# Mutational analysis of a minibinder against MfpA

The target is the pentapeptide repeat protein MfpA from Chryseobacterium, possibly a single domain of it.

Target sequence: MKRTIFEDCILSEVDFSDAILAESSFLNCDLNGSIFNNTNLEKADFRTSFNYSIDPTVNRIKKAKFSIEGSKGLLDKFDIEIY

Starting binder sequence: SIKSRSEFESDEDYFLYILSNVPPEIVEEIEERAIEVMKKIGIKKSPENFYKLFVSFYQEKERKAQQ

A model of the two together, with the target as the first chain:
């Protein structure tokens, strides 16, 4: 029942596949290389996290929160350049 | 002083270094937190995930102790 809160964590290359992270918060976390596949991220808060790559088509992200700057991490699957 | 993660090739190597160089009560606290989180979120149970979370929580604790 309690939400999981990661605060000021370096969470590099963690495999979060299949995890239940609904309503969790990643406060000021570096998520470089971490894997989200078939992950429940509903209402999860990524607004202050960075370097994440989350494919919206294979994860549950309904009502998840992202900053404008960090939202480009939702587009990495498309291999595009954003300036 | 305790070496940083950047001096090690892997999280496993750094974990083993921490086991040998950090007071056991601190190590136990961080191990318990990592295991609790892994159970709570149903994360893939692998040694690699455990080492990653352990190292992450240790670095967090060290960073906060220096503030």
């Amino acid at each position: 029942m309690k939400r999981t809160i990661f605060e000021d964590c370096i969470l590099s290359e963690v495999d979060f596949s299949d995890a239940i992270l609904a309503e969790s918060s990643f406060l000021n976390c570096d998520l470089n290389g971490s894997i989200f596949n078939n992950t429940n991220l509903e209402k999860a808060d990524f607004r202050t996290s960075f370097n994440y790559s989350i494919d919206p088509t294979v994860n549950r992200i309904k009502k998840a929160k992202f900053s404008i700057e960090g939202s480009k991490g939702l587009l990495d699957k498309f291999d595009i350049e954003i300036y | 002083s305790i070496k940083s993660r950047s001096e090690f090739e892997s999280d496993e190597d750094y974990f083993l270094y921490i086991l040998s160089n950090v007071p056991p009560e601190i190590v136990e606290e961080i191990e318990e937190r990592a295991i609790e989180v892994m159970k709570k979120i149903g994360i893939k149970k692998s040694p690699e995930n455990f080492y990653k979370l352990f190292v992450s929580f240790y670095q967090e604790k060290e960073r906060k102790a220096q503030q």

All structures and effects described here are predictions from a structural model, and none has been verified by measurement.

## 1. Candidate K52V

The binder with K52V is predicted to be a far weaker hit than its parent, the starting design. Lys52, in helix 3, lies against target Glu13 and Val14 and forms a salt bridge with Glu13. Valine keeps the Val14 contact and reaches target Leu11, but gives up Glu13. Elsewhere, binder Lys40 loses its hold on target Arg3 and Thr4. The new hydrophobic contact apparently cannot replace the charge pair.

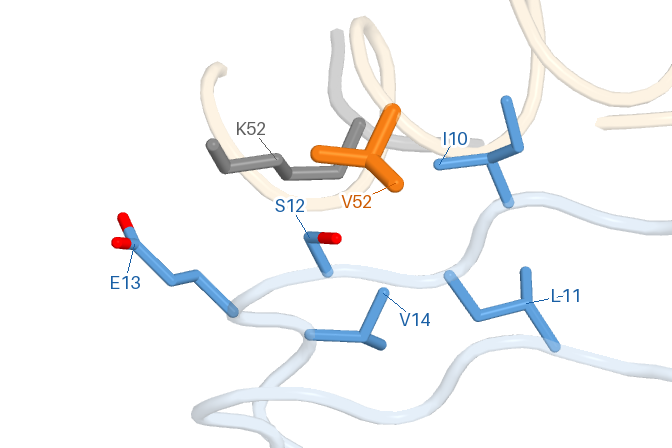
K52V, with the old side chain in gray, the new one in orange and target residues Ile10 to Val14 in blue. These views use one predicted model apiece and draw its polar contacts as dashes; some don't hold up in repeat predictions, and the text doesn't count them.

## 2. Candidate N49R

The predicted binding outlook for N49R is strongly negative. In the parent, Asn49 of helix 3 rests against target Asp15 and hydrogen-bonds to its backbone. The mutant cannot be placed reliably on the target, so its contacts are unknown. Arginine is plausibly too long for a site where a short amide meets the backbone.

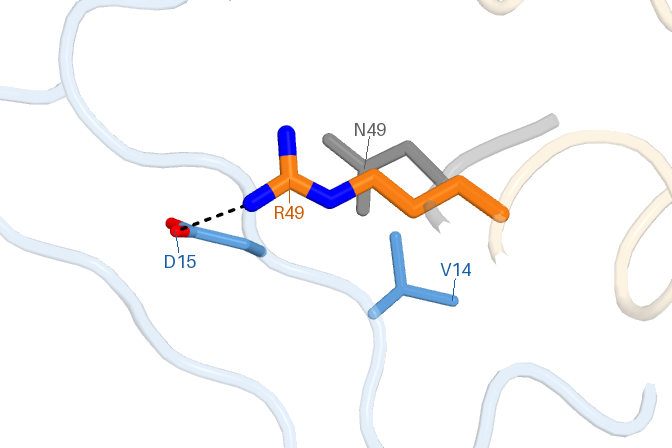
N49R beside target Val14 and Asp15.

## 3. Candidate K64D

Compared with the parent, K64D is expected to produce looser binding. Lys64, in helix 3, only grazes target Glu7 and Asp8, and aspartate makes no lasting contact. Binder Lys40 also loses its packing against target Thr4. A likely cause of the decline is repulsion between the new carboxylate and this acidic stretch of the target.

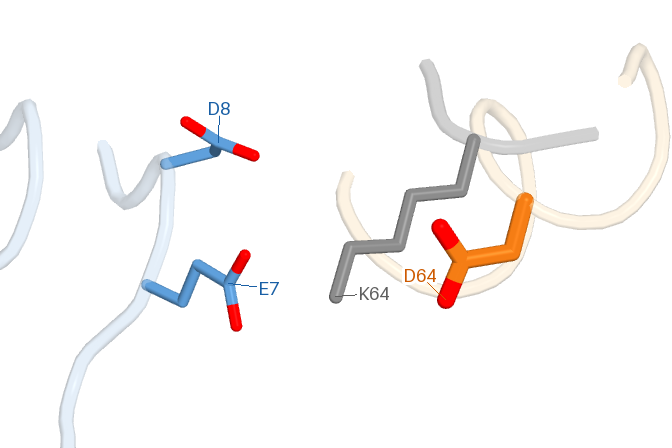
K64D with target Glu7 and Asp8.

## 4. Candidate S56W

The binder carrying S56W is modelled as a much weaker hit than the parent. Ser56, in helix 3, hydrogen-bonds to the backbone of target Ile10, whereas tryptophan yields no dependable bound arrangement. If a side chain as short as serine reaches the target backbone, there is probably too little room for an indole ring.

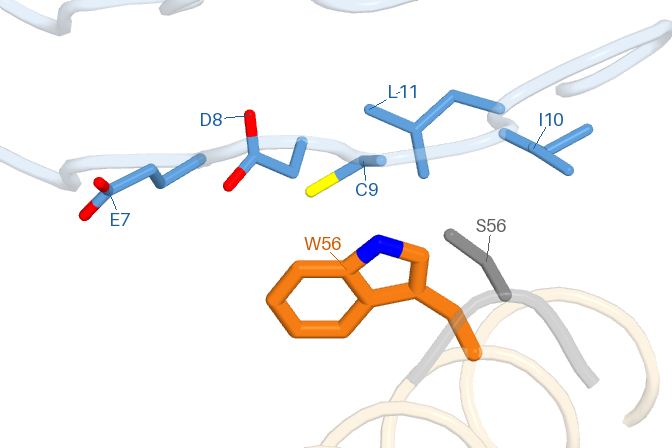
S56W alongside target residues Glu7 to Leu11.

## 5. Candidate K40W

For K40W, the computed binding outlook is negative. Lys40, in helix 2, hydrogen-bonds to the backbone of target Lys2 and Arg3 and leans on Thr4. Tryptophan retains the bond to Lys2 and settles against target Met1 and Lys2, leaving Arg3 and Thr4. The bulky ring may fit poorly here, and packing against a chain terminus, which is often mobile, may offer little in return.

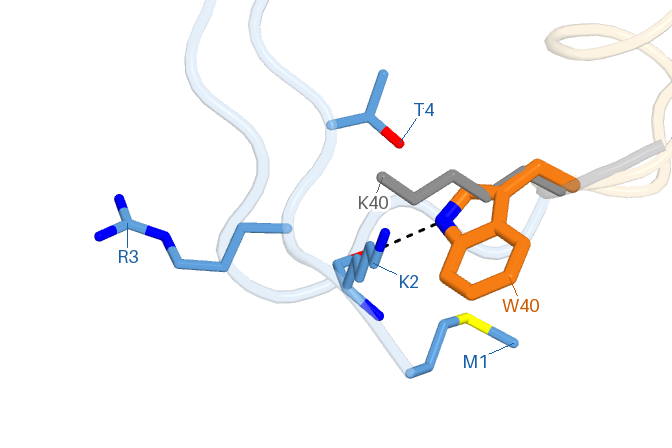
K40W with target Met1, Lys2, Arg3 and Thr4.

## 6. Candidate S56A

Relative to the parent, S56A is predicted to produce tighter binding. The hydrogen bond from Ser56 to the backbone of target Ile10 disappears, and alanine only brushes Ile10 and Leu11, so the contacts alone do not explain the gain. Alanine may stabilize helix 3 and avoid the cost of stripping water from a hydroxyl, while remaining small enough to fit. This candidate becomes the parent.

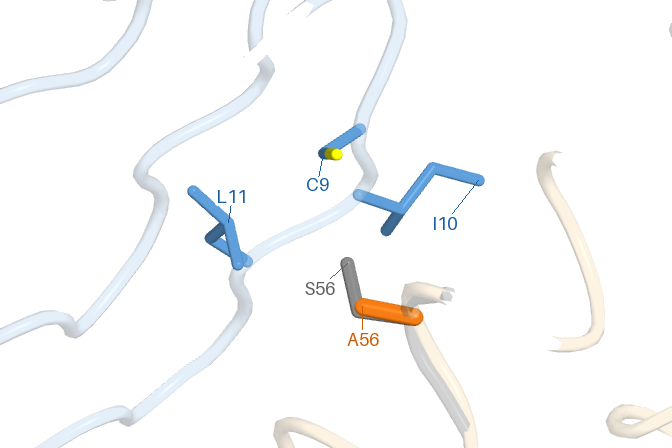
S56A beside target Cys9, Ile10 and Leu11.

## 7. Candidate S20D

The binder with S20D is predicted to be a hit comparable to the parent, which now carries S56A. Neither serine nor aspartate at this helix 1 position makes a persistent contact with the target. The added charge is presumably too remote to matter, and it is not retained.

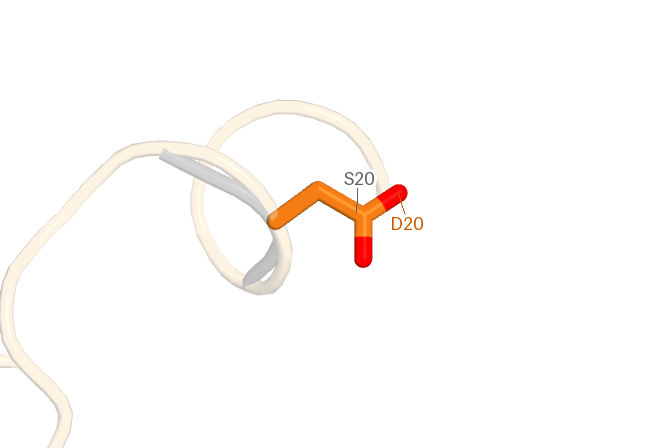
S20D, with no target residue near enough to be drawn.

## 8. Candidate K40T

The modelled binding outlook for K40T is neutral. In the current parent, Lys40 lies against target Lys2 and hydrogen-bonds to the backbone of Lys2 and Arg3. Threonine keeps only the packing. The hydrogen bonds therefore seem dispensable, suggesting that the earlier penalty for tryptophan owes more to its bulk than to a lost bond. The parent keeps Lys40.

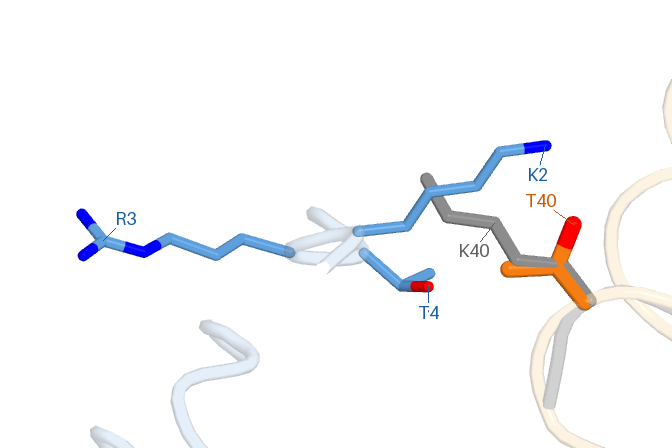
K40T with target Lys2, Arg3 and Thr4.

## 9. Candidate I41V

I41V is computed to give looser binding than the parent. Ile41, in helix 2, nestles against target Thr4, Phe16 and Leu21, and its backbone hydrogen-bonds to that of Ile20. Valine, one carbon shorter, preserves everything but the Phe16 contact. Packing is also lost between binder Lys40 and target Lys2, and between binder Ile43 and target Asp15. The full reach of isoleucine appears necessary to fill this largely hydrophobic site and seat the neighbouring residues.

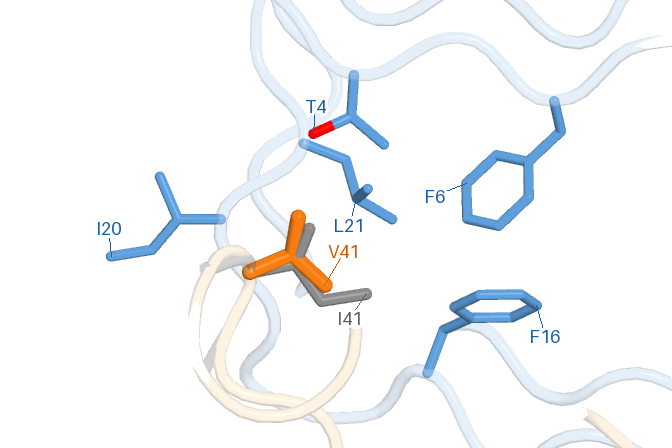
I41V among target Thr4, Phe6, Phe16, Ile20 and Leu21.

## 10. Candidate E60V

The binder with E60V is expected to be a stronger hit than the parent. Glu60, in helix 3, makes only glancing contact with target Glu7, Asp8 and Cys9, whereas valine packs against Cys9. The mutation both adds a nonpolar contact and removes a negative charge near acidic residues, and either effect could account for the gain. It is carried forward, making S56A/E60V the parent.

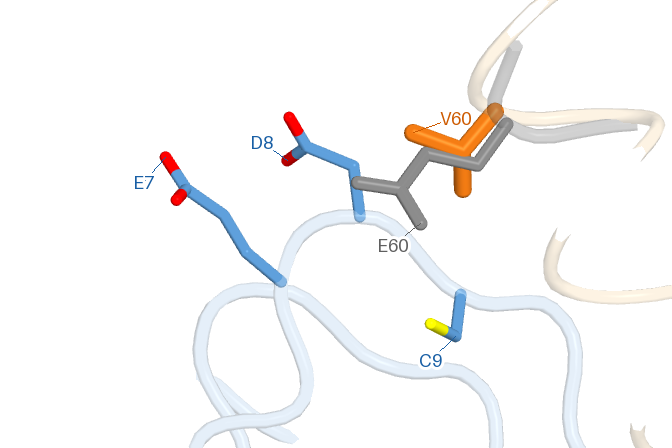
E60V beside target Glu7, Asp8 and Cys9.

## 11. Candidate V37T

The predicted binding outlook for V37T is neutral. Val37, in helix 2, rests on target Phe6, and threonine does the same. Both side chains are beta-branched and similar in size, so shape may matter more here than strict hydrophobicity. Valine stays in the parent.

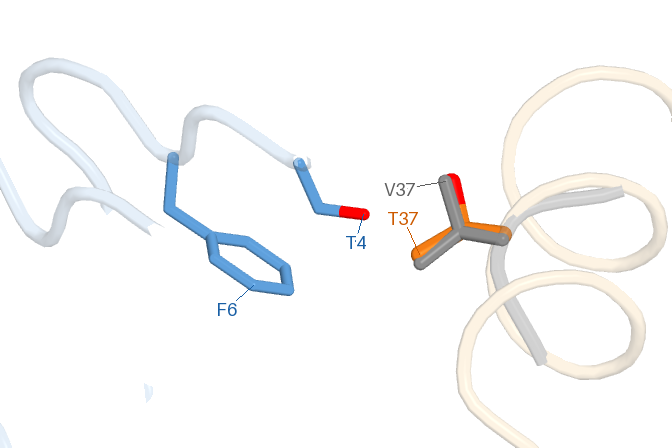
V37T with target Thr4 and Phe6.

## 12. Candidate K52R

Compared with the parent, K52R is predicted to produce roughly equivalent binding. Arginine preserves the salt bridge to target Glu13 and the packing against Glu13 and Val14. It adds a hydrogen bond to the Glu13 backbone, and binder Leu53 now meets target Val14, but these additions bring no clear benefit and the mutation is not kept. Together with K52V, this suggests that the position needs a long, positively charged side chain.

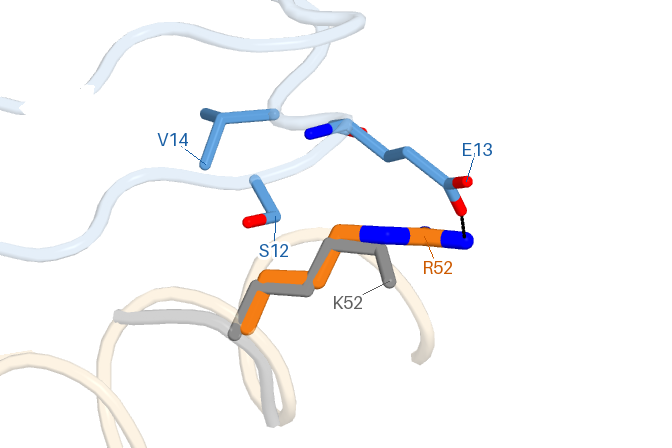
K52R alongside target Ser12, Glu13 and Val14.

## 13. Candidate K64R

The binder carrying K64R is modelled as a hit on a par with the parent. Lys64 has no stable target contact in this parent, while arginine forms salt bridges with target Glu7 and Asp8. Such pairs often contribute little when exposed to water, which may be the case near the end of helix 3. Given the result for K64D, avoiding negative charge seems more important than making the bridges. Lysine is retained.

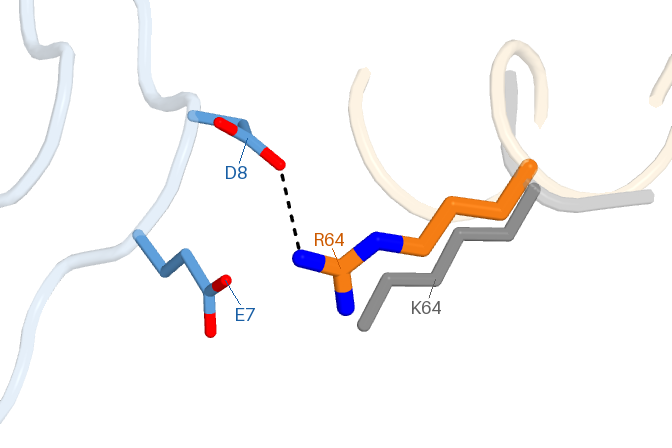
K64R with target Glu7 and Asp8.

## 14. Candidate P24S

For P24S, the computed binding outlook is neutral. Neither Pro24, in helix 2, nor the serine replacing it engages the target in a sustained way. The rigidity of proline appears unnecessary for the modelled interface, and the parent is unchanged.

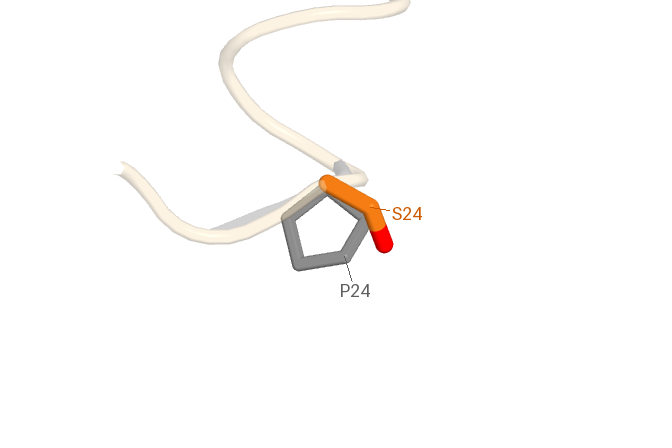
P24S, with no target residue close enough to show.

## 15. Candidate K39R

K39R is expected to give about the same binding as the parent. Although Lys39 lies in helix 2 between the interface residues Val37 and Ile41, neither it nor arginine holds a contact with the target. The exchange also conserves charge, which probably helps explain the lack of effect. It is not carried forward.

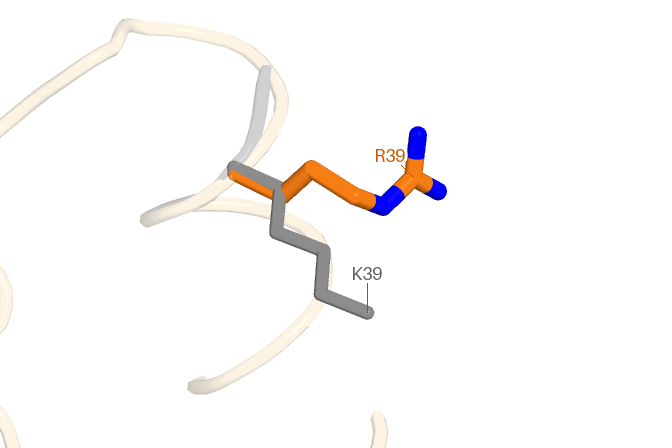
K39R, with no target residue within drawing range.

## 16. Candidate A56M

The binder with A56M is predicted to be a far weaker hit than the parent. Ala56 lightly touches target Cys9, Ile10 and Leu11, but with methionine the complex cannot be modelled with confidence. As with tryptophan, crowding is the probable cause: even a flexible side chain of this size seems too large for the gap between helix 3 and the target.

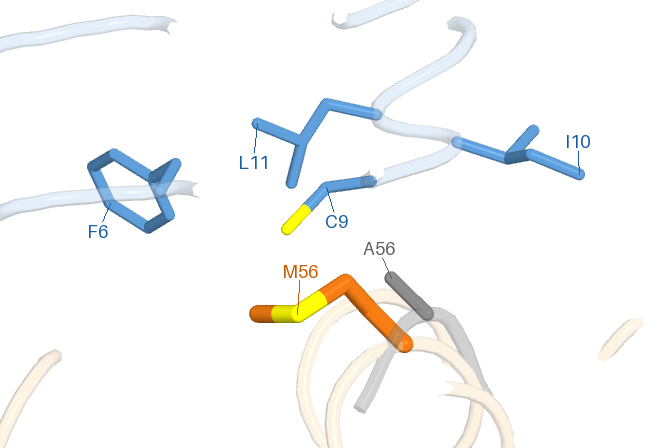
A56M with target Phe6, Cys9, Ile10 and Leu11.

## The final design and the preferences of the target

The best design carries S56A/E60V and is predicted to be a large improvement on the starting binder, with a confidently modelled interface.

Final binder sequence: SIKSRSEFESDEDYFLYILSNVPPEIVEEIEERAIEVMKKIGIKKSPENFYKLFVAFYQVKERKAQQ

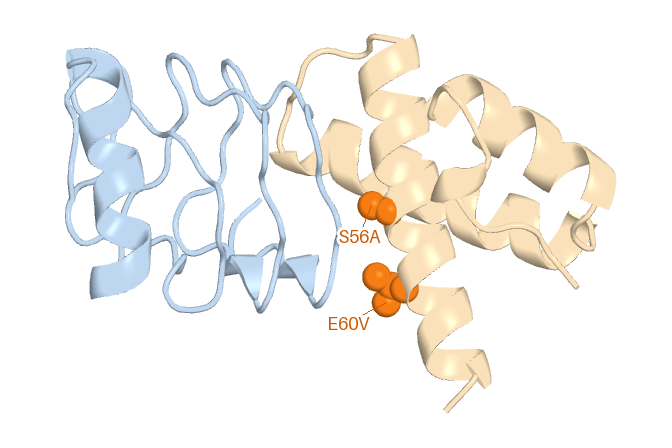
The final complex, with the target in pale blue, the binder in pale orange and the mutated side chains Ala56 and Val60 as orange spheres.

The predictions favor a binder that presents nonpolar side chains from helices 2 and 3 and the loop between them. Binder Ile41 covers target Thr4, Phe16 and Leu21 while pairing with the Ile20 backbone, and is better left unshortened. Binder Ile43 lies on target Phe16 and Ala19, and binder Phe57 on target Phe6 and Cys9, although neither is tested by mutation. Position 37 accepts valine or threonine against target Phe6, and position 60 prefers valine to glutamate against target Cys9.

Among the polar contacts, the predictions favor lysine or arginine at position 52, opposite target Glu13, and the compact Asn49 against the backbone of target Asp15. Binder Lys44 forms a salt bridge with that aspartate and binder Arg63 hydrogen-bonds to the backbone of target Asp8, though their contributions are also untested. Position 56 needs a very small side chain, with alanine the best of those tried.

The changes predicted to harm binding are bulky side chains at position 56, arginine at 49, tryptophan at 40, valine at 41 or 52, and acidic residues at 60 or 64, near target Glu7 and Asp8.